Mutating a minibinder against a MarR family transcriptional regulator

The binder covered a mostly helical surface of a bacterial MarR family transcriptional regulator. Nonpolar side chains lay there among glutamines, serine and threonines, with a cluster of lysines and an arginine to one side and stretches of loop along the edge.

Target sequence: MKHDEELTSLLVEFHEKFASWEHGVVRGKPLTLQQIHAMEILCAHGRLTMKDLAEKMGVTTGSLTVLVDRLEKKGIVERQPHESDRRSIRLGMTSKGEQLAAEHHDLHLSLTRELTAGLSTEETDQLINLLRKILPFF

Starting binder, 94 residues: SRYAAHSKALDELAGDLMMLMSGAEKKFFRKREAGINDPVMQAILIARFRNLIEKAEALYAELADDDEPEAREIRADVEALLRKARRALAKVKQ

This is the structural model for those sequences.
Amino acid sequence: MKHDEELTSLLVEFHEKFASWEHGVVRGKPLTLQQIHAMEILCAHGRLTMKDLAEKMGVTTGSLTVLVDRLEKKGIVERQPHESDRRSIRLGMTSKGEQLAAEHHDLHLSLTRELTAGLSTEETDQLINLLRKILPFF
Amino acid sequence: SRYAAHSKALDELAGDLMMLMSGAEKKFFRKREAGINDPVMQAILIARFRNLIEKAEALYAELADDDEPEAREIRADVEALLRKARRALAKVKQ
């Protein structure tokens, strides 16, 4: 009970601070935060189906289609038939998309290094493990 | 591009719709399938979908008589977004 109250407060505060930083980063840019997050996932995981991307973003496949259509029209992602399964469509990044995602990813790495600067290697590994355990419950 | 603001507004609406459908709407229907009716959440969802639809309609109206190719593309994309949002609203109202 005390852990639940304290953890709830910390999660809300972390979310609010992280969201504020993210909105500041995309202010004045021609891309939305959700578009950039999709781009980062595709860069990290390579080509994905719509279902795979939706799962990694924590969204439904049906809700993702408009966002992906917009990215394709901007020349940031492309739909391609799977090399071994012609009926399977994969989403992949274009060169333009990769460059934009790399620029944004560097900003995320800089923030991550600042947030974790006071942690030991062991503490950072523990944080990674704990986050991996809880994220699937979204 | 002179449509950069319109393009970003459309993209923000698409992200808003995605998050609404993936968050509160999904939880609402999960509860309903389990036999739990949540009229407060239903009212909140109706208001949020209506607000999103109103913004999308306003964006469409800004470009209604603009025949430039990019304006036509944005209008078509807004129409696709509206179809999805209106379908979601209808489901929540059931």

The binder met this surface with its first and third helices. All structures and binding outcomes here are computed predictions, with no experimental measurements behind them. Each trial mutated the best design so far, initially the starting binder, and was compared with it.

Trial 1 combined D11A and M18Q in the first helix. Binder D11 had hydrogen-bonded to target Q35 and formed salt bridges with R70 and K74, while binder M18 had nestled among target Q34, M57, V59, S63, L64 and L67. For this pair, predicted binding was far weaker. No reliable placement of the binder emerged. Losing the charge or putting an amide in a largely nonpolar pocket could each have been responsible.

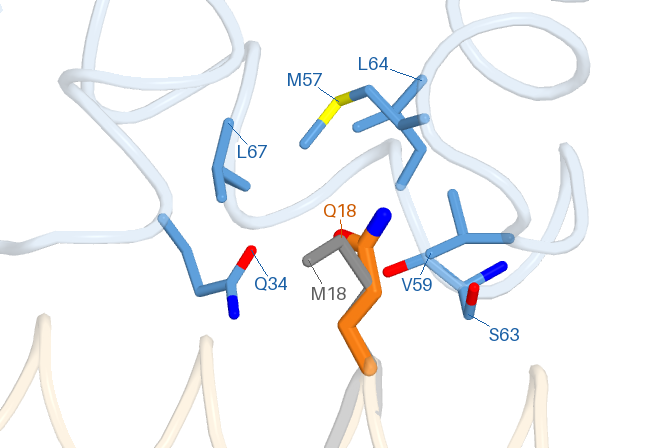
M18Q overlaid on the earlier pose near target Q34, M57, V59 and L67, with the old side chain gray, the new one orange and target residues blue. Only one of the repeated predictions is pictured each time, with dashes for its possible hydrogen bonds; the text counts only contacts that most of the models share.

Trial 2 paired M18K with S22L, one turn along the helix. Besides the pocket methionine, this replaced a serine that had touched target V59 and hydrogen-bonded to S63 and the T60 backbone. Predicted binding suffered badly, and the binder's position became uncertain. Burying a lysine's charge is costly and leucine has no hydroxyl to offer, though the two effects could not be separated.

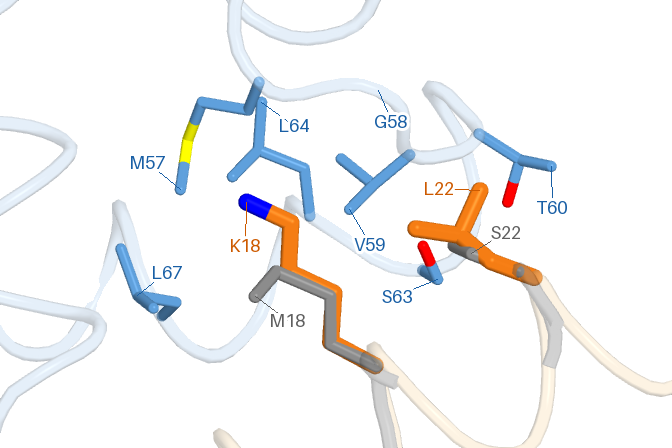
M18K and S22L overlaid on the earlier pose near target M57, V59, T60 and S63.

Trial 3 made L81F in the third helix, where the leucine had only grazed target V66. When it was modeled, the stability of the complex was about the same. Phenylalanine also just brushed V66, so the larger ring apparently found nothing more to grip. The mutation was not kept.

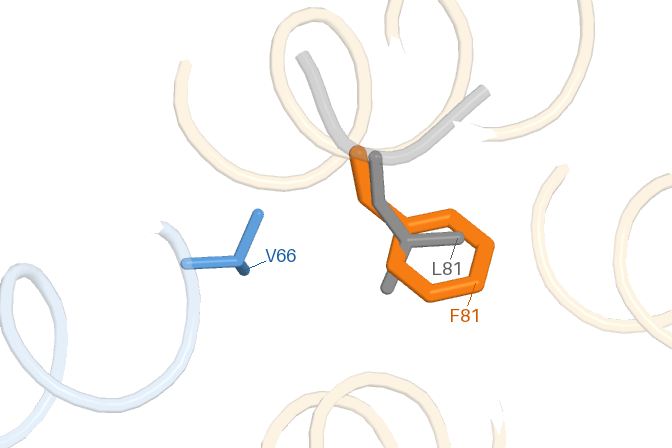
L81F beside target V66.

Trial 4 combined D11S, at the aspartate that paired with target R70 and K74, with A14W, at an alanine resting on target V66. For these mutations, expected binding was much lower. The model gave no dependable arrangement of the two proteins. Serine lacks the charge, and tryptophan may have been too bulky for the space, but either could account for the result.

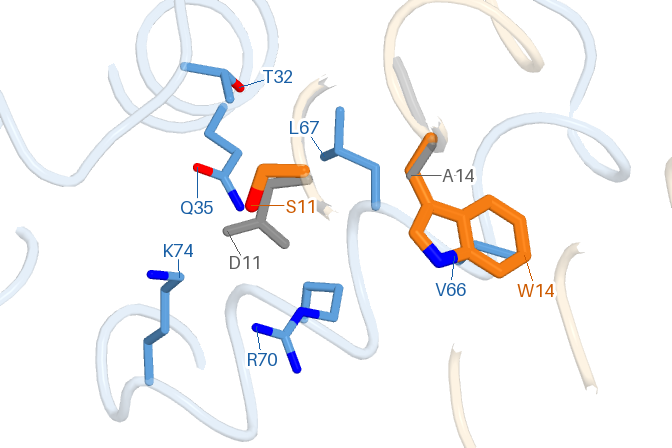
D11S and A14W overlaid on the earlier pose near target Q35, V66, R70 and K74.

Trial 5 made D11E, lengthening by one carbon the acid that engaged target Q35, R70 and K74. Predicted binding suffered. Glutamate retained both salt bridges and still lay against Q35 and R70, but the hydrogen bond to Q35 was gone. This suggested that charge alone was insufficient, and that aspartate's shorter reach let it serve all three partners.

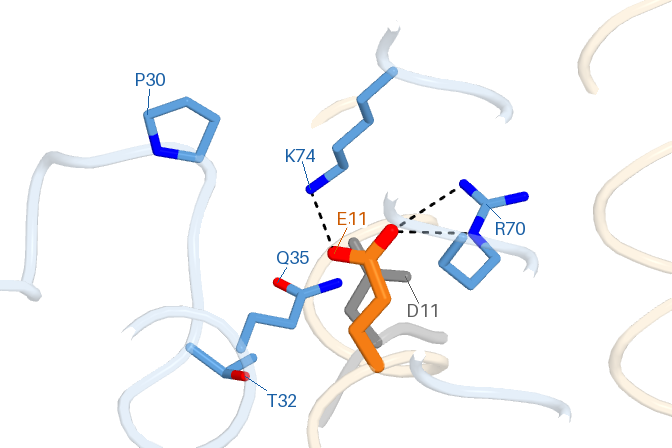
D11E among target Q35, R70 and K74.

Trial 6 joined K8L and D11N. Binder K8 had hydrogen-bonded to the backbone of target V26 and K29, a turn away from the salt bridges of D11. When the pair was modeled, the complex was greatly destabilized. No trustworthy docking remained. Leucine cannot donate side-chain hydrogen bonds, and asparagine has aspartate's shape without its charge, so both losses may have contributed.

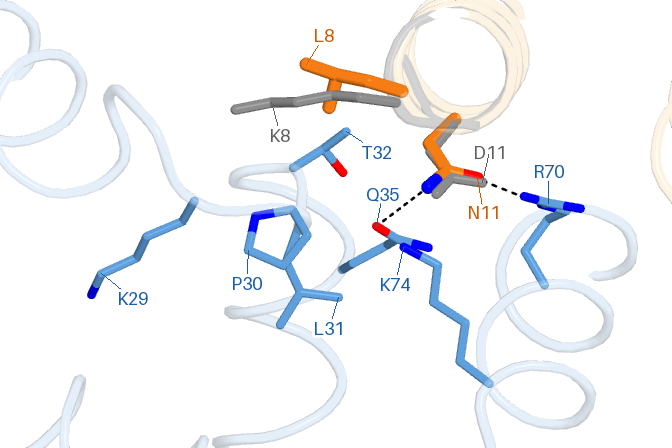
K8L and D11N near target K29, Q35, R70 and K74.

Trial 7 made M18Y alone, replacing the methionine in the pocket lined by target M57, V59, L64 and L67. For this mutation, computed binding was far lower, with no convincing bound structure. A flexible methionine can mold itself to a cavity, whereas tyrosine is rigid, broad and polar at its tip. Together with the glutamine and lysine variants, this pointed to a preference for a pliable, nonpolar side chain.

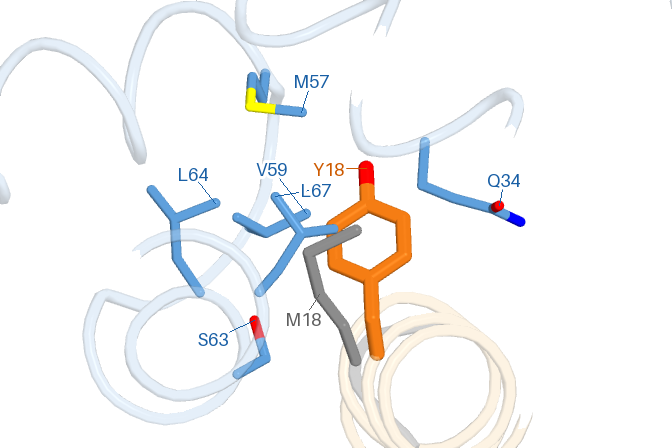
M18Y among target Q34, M57, V59, S63, L64 and L67.

Trial 8 made E73K in the third helix, where the binder's glutamate had lain against target K73. With the charge reversed, predicted binding declined. The new lysine hardly reached K73, and farther away binder M18 lost contact with target M57. Repulsion from this positive patch of the target was a likely cause.

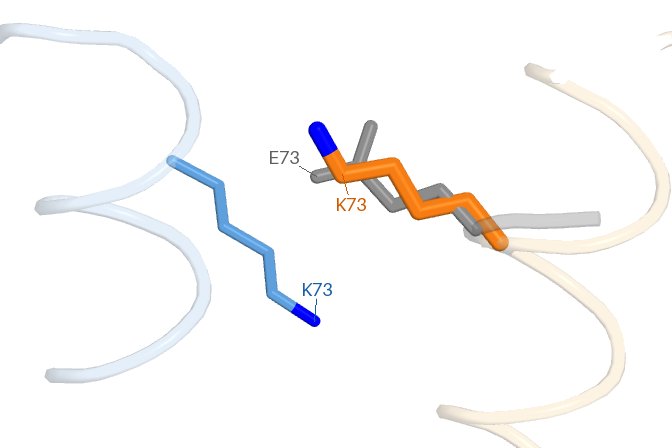
Binder E73K beside target K73.

Trial 9 combined K8R and L81I. The lysine had bonded to the backbone of target V26 and K29, and the leucine had skimmed target V66. When these were modeled, the complex was destabilized. Arginine bonded to the K29 and L31 backbone instead, and isoleucine settled against V66. Meanwhile binder D11 lost its packing against target R70, as did binder D77 against R70 and K73. The binder may have shifted slightly, though neither mutation could be singled out.

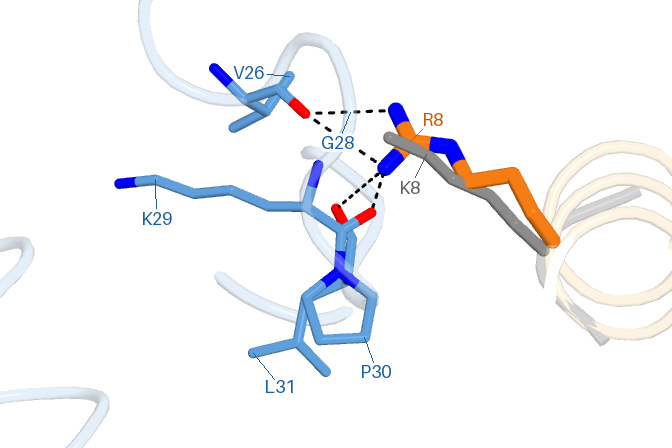
K8R near target V26, K29 and L31.

Trial 10 made A14S, adding a hydroxyl to the small side chain that sat on target V66. For this change, predicted binding was lower. Serine kept the V66 contact and gained a hydrogen bond to the backbone of target L67. That bond may not have repaid the cost of removing a hydroxyl from water in nonpolar surroundings.

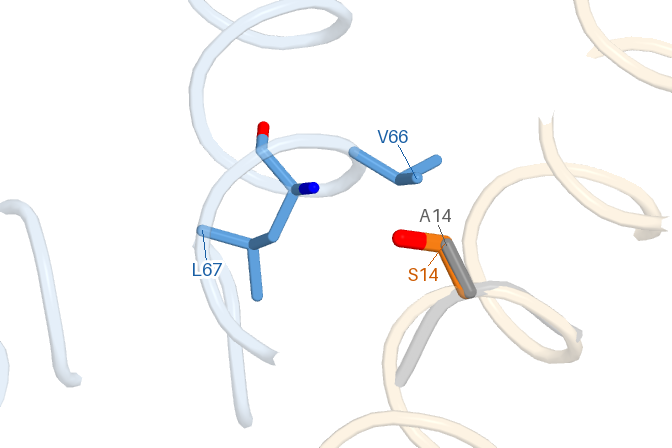
A14S beside target V66 and L67.

Trial 11 made A14I, placing a larger nonpolar group at the same contact with target V66. Predicted binding was essentially unaffected. Isoleucine reached target V66, L67 and R70, but binder D11 no longer packed against R70, M18 lost M57, and K84 lost its hydrogen bond to target T65. Gains and losses appeared to cancel, and alanine was retained.

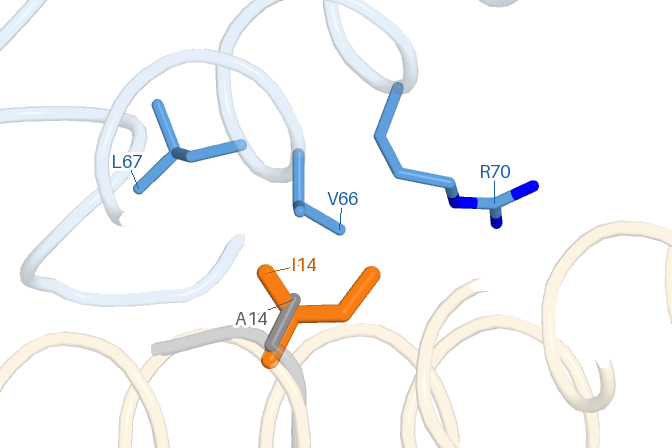
A14I among target V66, L67 and R70.

Trial 12 made D11L alone, putting a hydrocarbon where the aspartate had met target Q35, R70 and K74. When it was modeled, the complex was severely destabilized. The binder could not be placed with confidence. Leucine can form neither the hydrogen bond nor the salt bridges, which probably explains why it fared so much worse than glutamate.

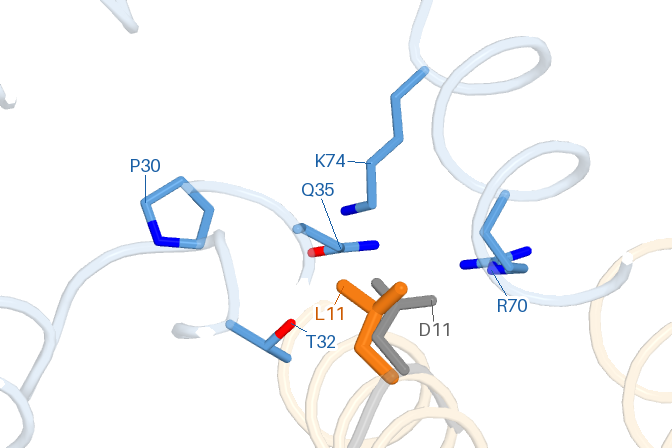
D11L overlaid on the earlier pose near target Q35, R70 and K74.

Trial 13 made R87G in the third helix, at an arginine with no lasting contact with the target. For this mutation, predicted binding was higher, and the variant became the best design so far. Glycine made no steady contact either, but in the first helix binder E25 now touched target T60, and binder K26 hydrogen-bonded to the backbone of target G58. The contacts did not explain how this distant change brought that about, particularly as glycine usually weakens a helix.

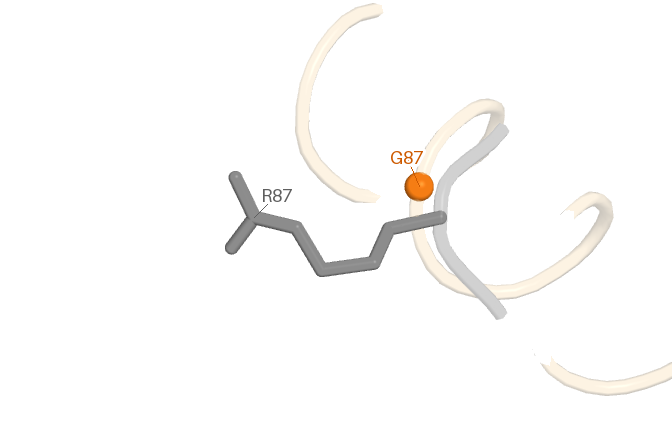
R87G, with no target residue close enough to be drawn.

Trial 14 made K8Q in the design carrying R87G, replacing the lysine that bonded to the backbone of target V26 and K29. Predicted binding suffered greatly. Glutamine held no persistent contact with the target, and binder K84 lost its hydrogen bond to target T65. A shorter, neutral side chain was probably less able to reach and hold those backbone carbonyls.

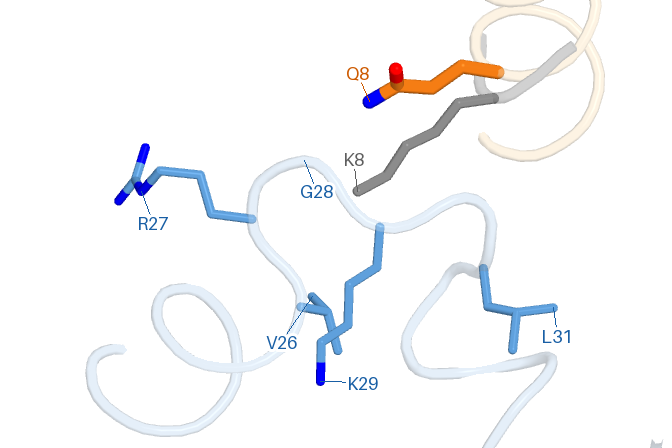
K8Q near target V26, K29 and L31.

Trial 15 paired L10K and E25V in the first helix. The leucine had leaned on target R70 and the glutamate on target T60. When the pair was modeled, the complex was strongly destabilized, leaving no well-defined binding mode. Lysine may have been repelled by R70, and valine is shorter than glutamate and less suited to a helix, but their shares were unknown.

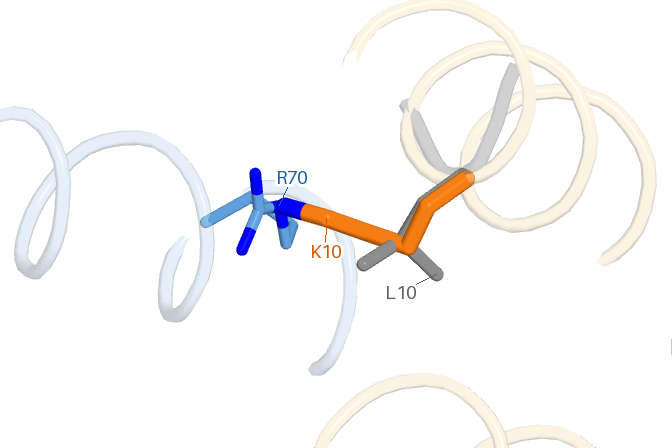
L10K overlaid on the earlier pose beside target R70.

Trial 16 combined L10I and E12L, replacing the leucine against target R70 and a glutamate against target T32. For this pair, predicted binding was higher, and both mutations were kept. Isoleucine still lay against R70, and the new leucine against T32. Leucine may have suited the threonine's methyl group better, but the partners were unchanged and neither mutation was tested alone.

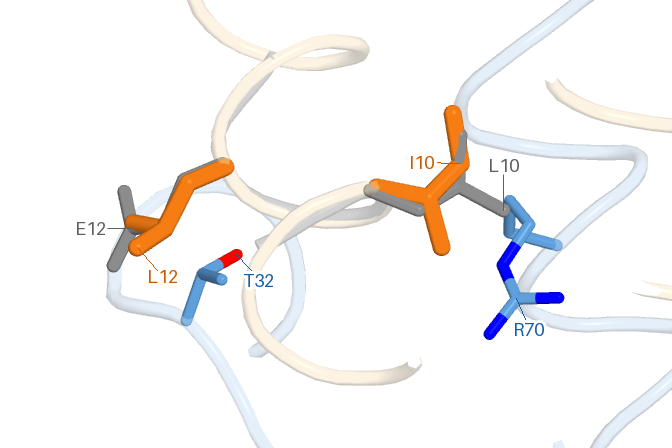
L10I and E12L beside target R70 and T32.

The best design overall came from trial 16 and carried L10I, E12L and R87G. Its predicted binding was far better than that of the starting binder, and its interface was modeled with confidence.

Final binder: SRYAAHSKAIDLLAGDLMMLMSGAEKKFFRKREAGINDPVMQAILIARFRNLIEKAEALYAELADDDEPEAREIRADVEALLRKARGALAKVKQ

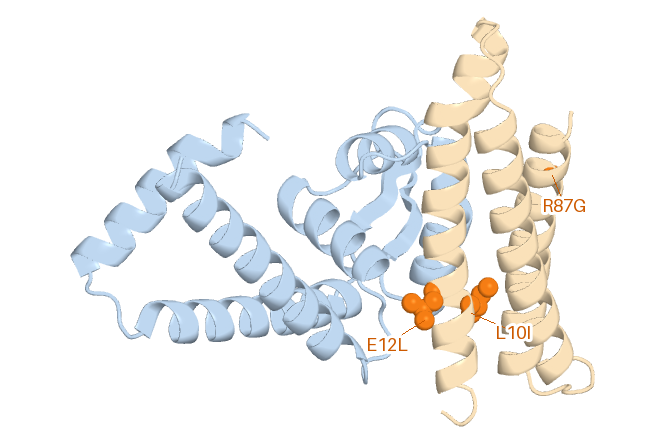
The final complex, with the target pale blue, the binder pale orange and side chains that differ from the start as orange spheres.

The predictions favored three anchors on the binder's first helix: K8 to reach the backbone of target V26 and K29, D11 to engage target Q35, R70 and K74, and a flexible, nonpolar M18 in the pocket around target M57, V59, L64 and L67. They also favored an acid at binder position 73, facing the basic patch where the untested D77 formed salt bridges.

Around these, the preferred design had nonpolar side chains at positions 10, 12 and 14, facing target R70, T32 and V66, and glycine at 87 for reasons that remained unclear. Position 14 tolerated isoleucine and position 81 phenylalanine, without gain. The predictions argued against glutamine at 8, a longer or uncharged residue at 11, a hydroxyl at 14, tyrosine at 18 and a positive charge at 73. Less certainly, since they appeared only in paired mutations, lysine at 10, tryptophan at 14 and glutamine or lysine at 18 were also disfavored.